Biochemist: How does a binder grip helices that mix greasy side chains with acidic ones? It has to cover the hydrophobic surface without stranding carboxylates away from water. Here the target is the exodeoxyribonuclease 7 small subunit from Actinomycetes, and the binder is a nanobody, numbered sequentially rather than by an antibody scheme.

Target: MATDPQPDQEQTDVADLSYEEARQELIELVARLEGGQAGLEESMRLWQRGEALAAHCEAWLDKAEASLGSEGTSEE

Starting nanobody: QLQLVESGGGLVQAGGSLRLSCTASGSRAPNGWFRQGPGKEREFVAYIFSKLEGAYYADSVKGRFTISRDNAKNTLYLQMNSLKSEDTAVYYCAALDHGPGGKVVWGKGTRVTVSS

This is the structural model for those sequences.
């Protein structure tokens, strides 16, 4: 079968998540993956979504760094 | 076409160490390791995210296995220490396509046998 871009879609598109929402989901997703209870297909889905969540979190951090670079504004 | 080639498997005594390598022939770097033991489903072992620092491990190998990569060589490594008979498996390198739908591309596997 040729490649089919029809994977199981996440319940919520990663792009619509806030940073905190994405970070929290990533923590939970990693815990599930590391716990070894997911079957192979779910482990692959978790892996794919985890990659997207990590990229989303990094994009937020890059934007925060750009804002700080102009004046060193603290955001803790 | 992306192809992944694992190497470094073999027979090792319990308590021993082994280092697996996985080299990608395409533009995509490998990101993870899975394994399939006798009579079992292939299972997650270790993963590195492409964008964030950090490596993640199945609880069963945490503290004993270390995943790393060399982006210049397009190579993923798995250092396995304190090996147990339960680690006996065919180890598969995997790459995650960042395109639509996220295809998983698998290597051919390398066999690790841990003897007592």
């Amino acid at each position: 079968m040729a490649t089919d871009p029809q994977p199981d879609q996440e319940q919520t598109d990663v792009a619509d998540l806030s940073y905190e929402e994405a970070r929290q989901e990533l923590i939970e997703l990693v815990a599930r993956l590391e716990g070894g209870q997911a079957g192979l297909e779910e482990s692959m889905r978790l892996w794919q979504r985890g990659e997207a969540l990590a990229a989303h979190c990094e994009a937020w951090l890059d934007k925060a760094e750009a804002s700080l670079g102009s004046e060193g504004t603290s955001e803790e | 076409q992306l192809q992944l080639v694992e190497s470094g498997g073999g027979l090792v005594q319990a308590g021993g160490s082994l280092r697996l390598s996985c080299t990608a022939s395409g533009s995509r770097a490998p990101n993870g390791w899975f394994r399939q033991g006798p009579g079992k489903e292939r299972e997650f072992v270790a993963y590195i995210f492409s964008k964030l620092e950090g490596a993640y491990y199945a609880d069963s190998v945490k503290g004993r296995f270390t995943i790393s990569r060399d982006n210049a060589k397009n190579t993923l490594y798995l250092q396995m220490n304190s090996l147990k008979s339960e680690d006996t498996a065919v180890y598969y390198c995997a790459a995650l396509d960042h395109g639509p739908g996220g295809k998983v591309v698998w290597g051919k596997g390398t066999r690790v046998t841990v003897s007592s």

Structural biologist: The structures and outcomes are all computed predictions about the interface, not measurements. Each candidate mutates the best nanobody so far, the template, and is compared with it.

Biochemist: Would F49L+K51S+G102E outcompete the starting template?

Structural biologist: Plausibly not; they are predicted to be evenly matched. The smaller leucine at 49 keeps target E51 and A54 but loses L26, V30 and G50. Binder S51 gains a hydrogen bond to target E58, while position 102 loses its backbone hydrogen bond to target Q48. Gains and losses may cancel.

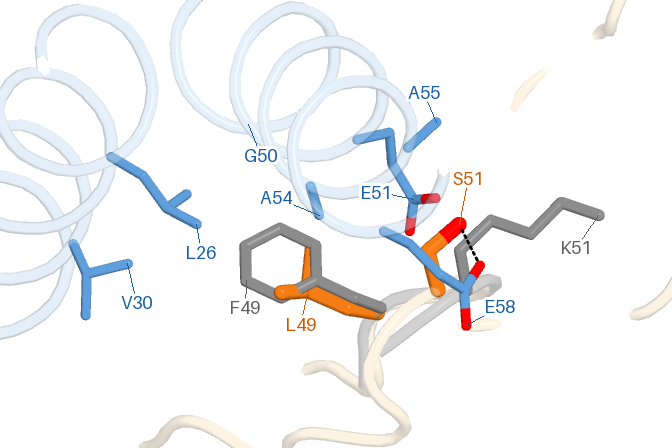
F49L and K51S near target L26, V30, E51, A54 and E58, with old side chains gray, new ones orange and target residues blue. Here and below, any dashes link polar atoms that lie close in one sampled model; the text counts only contacts that most of the models share.

Biochemist: How does predicted affinity change with H98N+G101Y?

Structural biologist: It holds steady. Neither residue at 98 engages the target consistently. The new tyrosine rests against target A52, but binder K51 lets go of target A55, apparently trading one small contact for another.

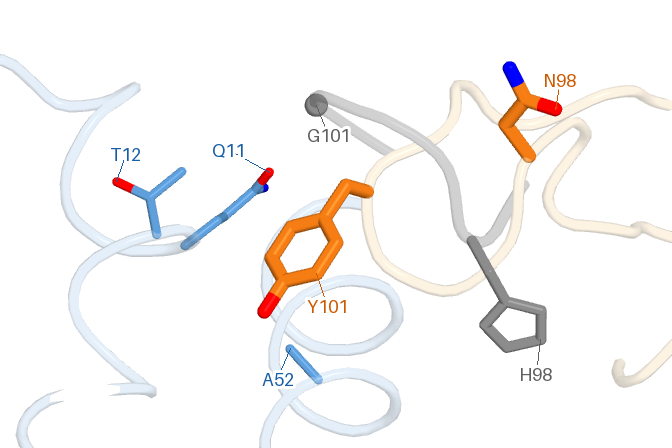
H98N+G101Y near target Q11, T12 and A52, with the old binder overlaid on the new pose.

Biochemist: Does F49L+E53G+L96P lose affinity?

Structural biologist: Yes, predicted affinity is lost. Binder L49 retains only target L26 and A54, and proline at 96 gives up target Q48. Position 53 has no stable contact either way. Thinner packing is a likely cause, though no single mutation can be blamed.

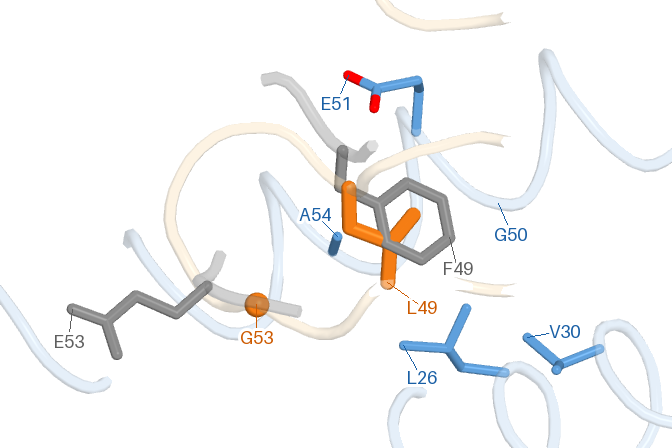
F49L and E53G with target L26, V30, G50, E51 and A54.

Biochemist: Up, down or flat: binding after N31F+L52W+A95I?

Structural biologist: Down, in the prediction. Binder F31 only grazes target W47, which the asparagine lay against, and tryptophan at 52 loses the leucine's contacts with target A54 and E58. Position 95 stays peripheral. The extra bulk seems to find nowhere useful to sit.

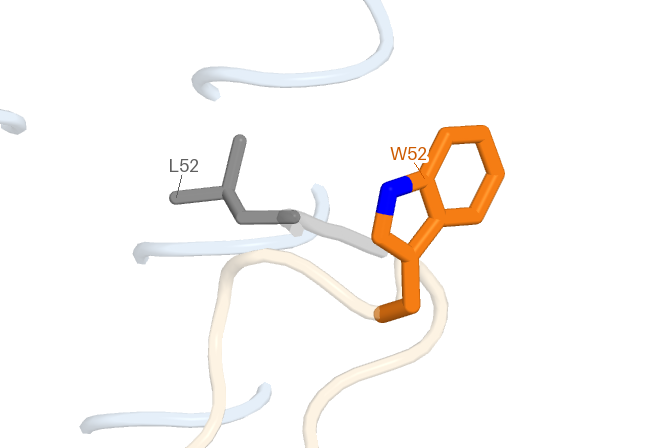
L52W with the old binder overlaid on the new pose and no target residue close enough to draw.

Biochemist: Does Y47V hold the target more tightly?

Structural biologist: Seemingly yes, as modelled, and it becomes the template. The tyrosine hydrogen-bonds to target W47 and E51. Valine gives up both bonds but still sits against the tryptophan, and binder S50 loses its backbone bond to target E51. The contacts alone don't explain the gain; perhaps a compact side chain fits more easily beside that large ring.

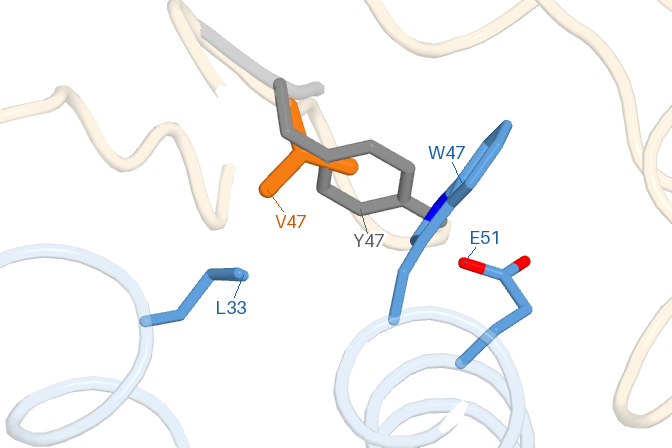
Y47V with target L33, W47 and E51.

Biochemist: Would F49L+L96P+G99S outcompete this template?

Structural biologist: No, it would be expected to lose. Binder F49 spans target L26, W47, G50, E51 and A54, whereas leucine reaches only L26. Proline at 96 again drops target Q48, and position 99 stays unengaged. Both candidates pairing F49L with L96P fare worse, possibly because proline also constrains the binding loop.

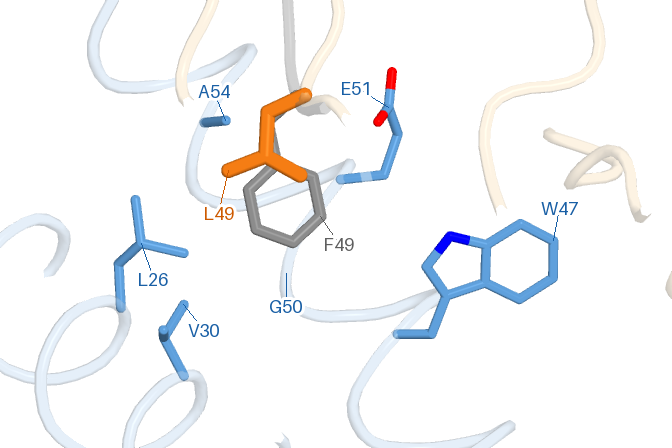
F49L with target L26, V30, W47, G50, E51 and A54.

Biochemist: What happens to predicted affinity with F49M+V104P?

Structural biologist: It falls. The flexible methionine keeps only target L26 and G50. Proline at 104 touches target M44, W47 and Q48 just as valine does, so any cost there may lie in backbone geometry. The two effects can't be separated.

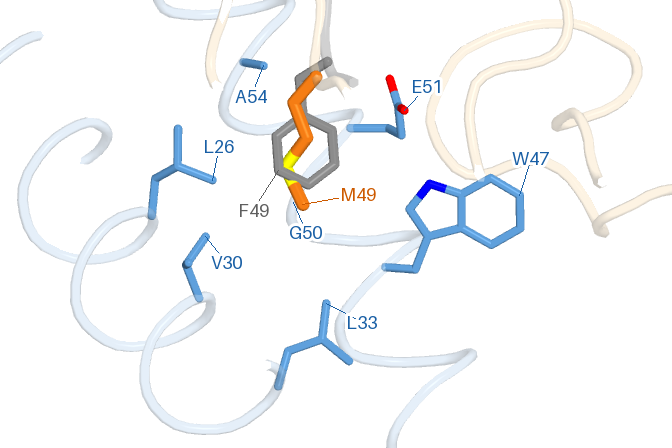
F49M amid target L26, W47, G50, E51 and A54.

Biochemist: Does F49G cost any affinity?

Structural biologist: No, predicted affinity is preserved. The ring's packing disappears, but the pose shifts. The backbones of binder S50 and K51 now hydrogen-bond to target E51, and binder L52 reaches target L26, while binder N31 and F34 leave target W47. That rearrangement may compensate for the missing ring. The template keeps F49.

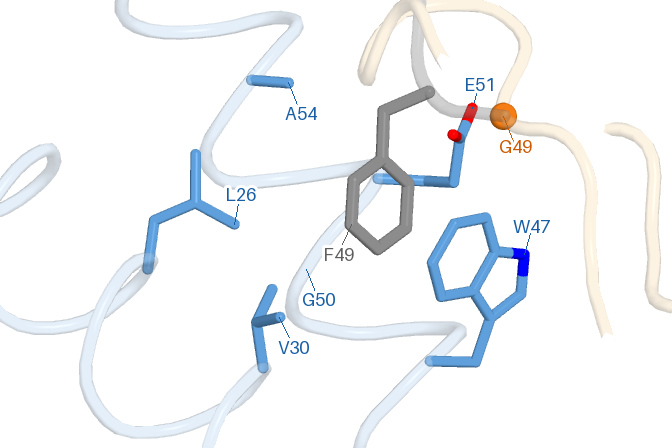
F49G with target L26, V30, W47, G50, E51 and A54.

Biochemist: Is binding up, down or flat after P100Y?

Structural biologist: Flat, as computed. The proline has no lasting contact, while tyrosine lies against target R49 and A52. As with the tyrosine at 101, extra contact from this stretch of loop brings no evident benefit, perhaps because it remains largely exposed to water.

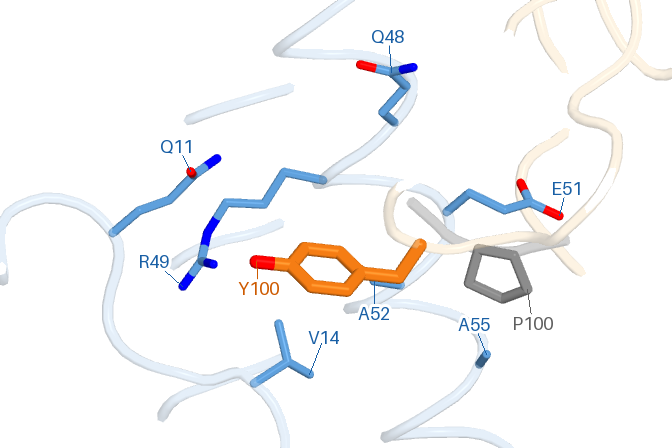
P100Y near target Q48, R49, E51, A52 and A55.

Biochemist: Does N31S+L52G+Y56F grip more tightly?

Structural biologist: Seemingly not; its predicted grip stays similar. Binder S31 keeps the hydrogen bond to target E51 but loses W47, and glycine at 52 surrenders target C57 and L61. Phenylalanine at 56 covers target V30 and E34 as tyrosine does, suggesting the hydroxyl is dispensable. Why the lost packing is tolerated is unclear.

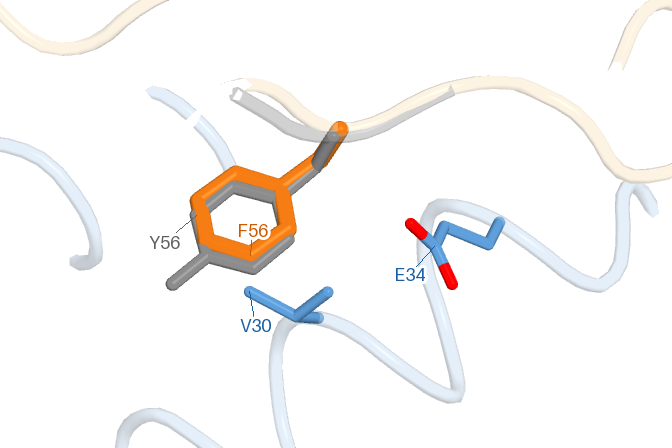
Y56F beside target V30 and E34.

Biochemist: Would A29S+F49L+L52R beat the template to the target?

Structural biologist: Yes, it is predicted to, and all three mutations carry forward. Where leucine at 52 meets target C57 and L61, arginine lies along target E58 and L61 and forms salt bridges with D62 and E65. A long hydrocarbon stem with a positive tip suits such a greasy, acid-lined patch. Binder S50 also gains a hydrogen bond to target E58. Binder L49 keeps just target G50 and A54, and position 29 stays unengaged, so arginine is a plausible contributor, though it isn't isolated.

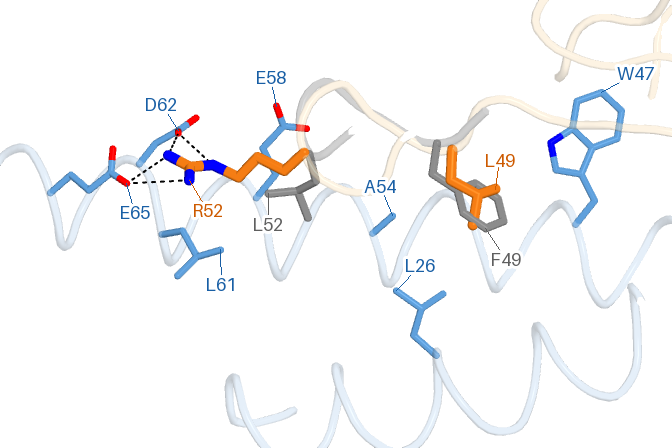
F49L and L52R with target A54, E58, L61, D62 and E65.

Biochemist: Describe the change in predicted affinity with V47F+L49Q.

Structural biologist: It falls sharply. Phenylalanine still contacts target W47, but the polar glutamine loses the leucine's packing against target G50 and A54. Binder S50 switches from target E58 to E51, and binder R52 leaves target L61. Bulk at 47, polarity at 49 or both may unsettle the neighbouring loop.

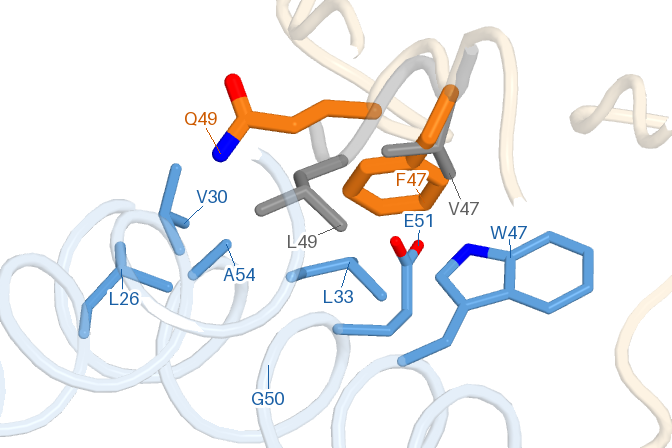
V47F+L49Q amid target L33, W47, G50, E51 and A54.

Biochemist: Does R52L+V104P give up affinity?

Structural biologist: Yes, by prediction it does. Leucine at 52 keeps target E58 but loses L61 and the salt bridges to D62 and E65. Proline at 104 holds target M44 but releases W47. Either loss could matter, and both candidates containing V104P do worse.

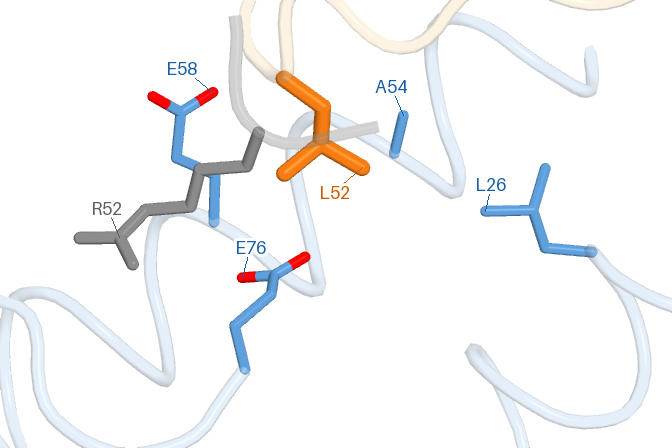
R52L near target L26, A54, E58 and E76, with the old binder overlaid on the new pose.

Biochemist: Up, down or flat for G32I+R52K+Y56V?

Structural biologist: Predicted binding is flat. Lysine keeps the charge at 52, yet touches only target E58 and makes no salt bridges. Binder I32 settles onto target W47 as binder F34 and V47 withdraw from it, and valine at 56 still covers target V30 and E34. Either new contacts compensate, including a hydrogen bond from binder N31 to target W47, or the salt bridges matter less than they appear to.

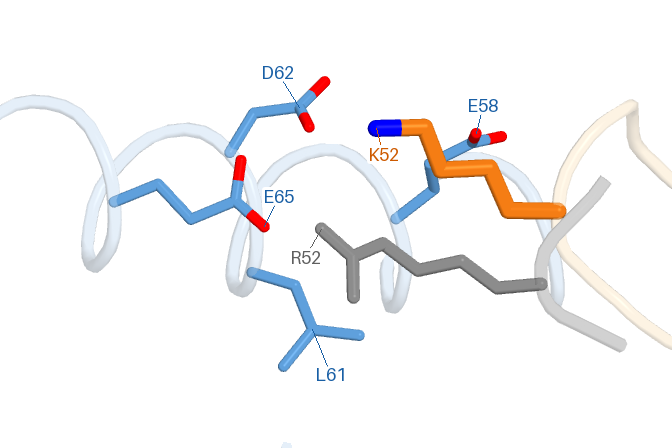
R52K with target E58, L61, D62 and E65.

Biochemist: Does N31L+S50G hold on more tightly?

Structural biologist: Seemingly yes; its modelled grip tightens, making it the template. Leucine at 31 loses the asparagine's hydrogen bond to target E51 and scarcely meets W47. Position 50 trades the serine's contacts with target A54 and E58 for a backbone hydrogen bond to target E51. The backbones of binder K51 and R52 now bond to target E58, and binder P30 meets target E51. Glycine may let the loop turn its amides toward those carboxylates, although N31L could contribute too.

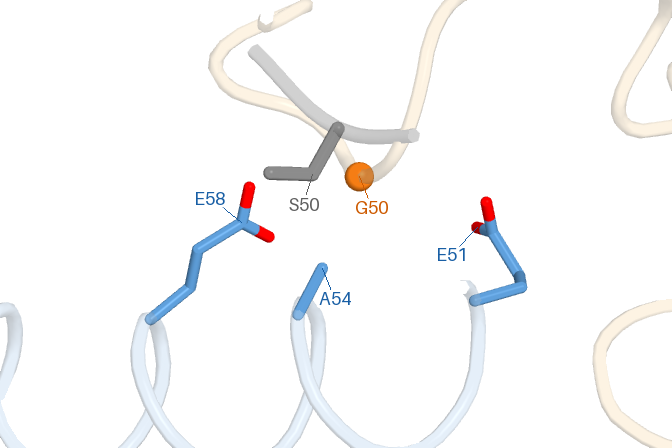
S50G near target E51, A54 and E58, with the old binder overlaid on the new pose.

Biochemist: Would V47Y+G101R+K103R outcompete that template?

Structural biologist: No, the prediction is that it would lose. Neither arginine finds a firm partner, just as the residues they replace only brush target Q48. Tyrosine keeps target W47 and adds L33, and binder L49 gains target L26 and A54. The added contacts don't explain the decline, but it agrees with the earlier preference for valine at 47.

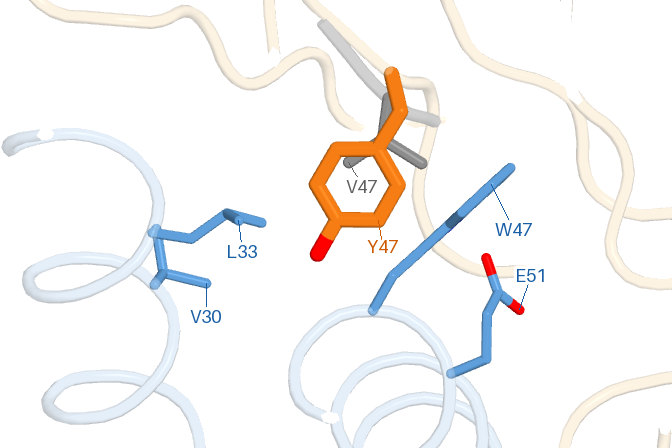
V47Y with target V30, L33, W47 and E51.

Biochemist: Which design comes out best overall?

Structural biologist: The one carrying A29S+N31L+Y47V+F49L+S50G+L52R. It is predicted to bind far better than the start, with a confidently modelled interface.

Final nanobody: QLQLVESGGGLVQAGGSLRLSCTASGSRSPLGWFRQGPGKEREFVAVILGKREGAYYADSVKGRFTISRDNAKNTLYLQMNSLKSEDTAVYYCAALDHGPGGKVVWGKGTRVTVSS

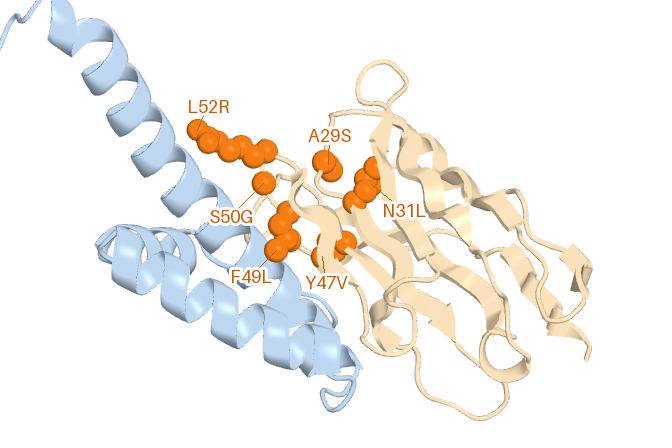
The final complex, with the target pale blue, the binder pale orange and side chains that differ from the start as orange spheres.

Biochemist: So what does this target want from a binder?

Structural biologist: The predictions favor a hydrophobic core with polar partners for the surrounding acids. Binder F34, V47, A94, L96 and V104 enclose target W47, while binder W106 covers target L40 and M44. Binder Y56 lies on target V30 and E34, and binder K62 forms a salt bridge with that glutamate, though several of these positions are never varied.

On the binder, the clearest preference is valine over tyrosine at 47. Glycine at 50, with loop backbone bonds to target E51 and E58, and arginine at 52, reaching target D62 and E65, are favored too, each alongside other mutations. Position 49 accepts phenylalanine, leucine in some settings, or even glycine with a shifted pose, and 56 appears to tolerate other hydrophobic side chains.

The predictions argue against aromatics at binder 47 and, from combined mutations only, glutamine at 49, bulky rings at 31 and 52, and proline at 96 or 104. Extra contacts around binder 100 and 101 bring no expected gain, and added positive charge looks worthwhile only where it can reach a target carboxylate.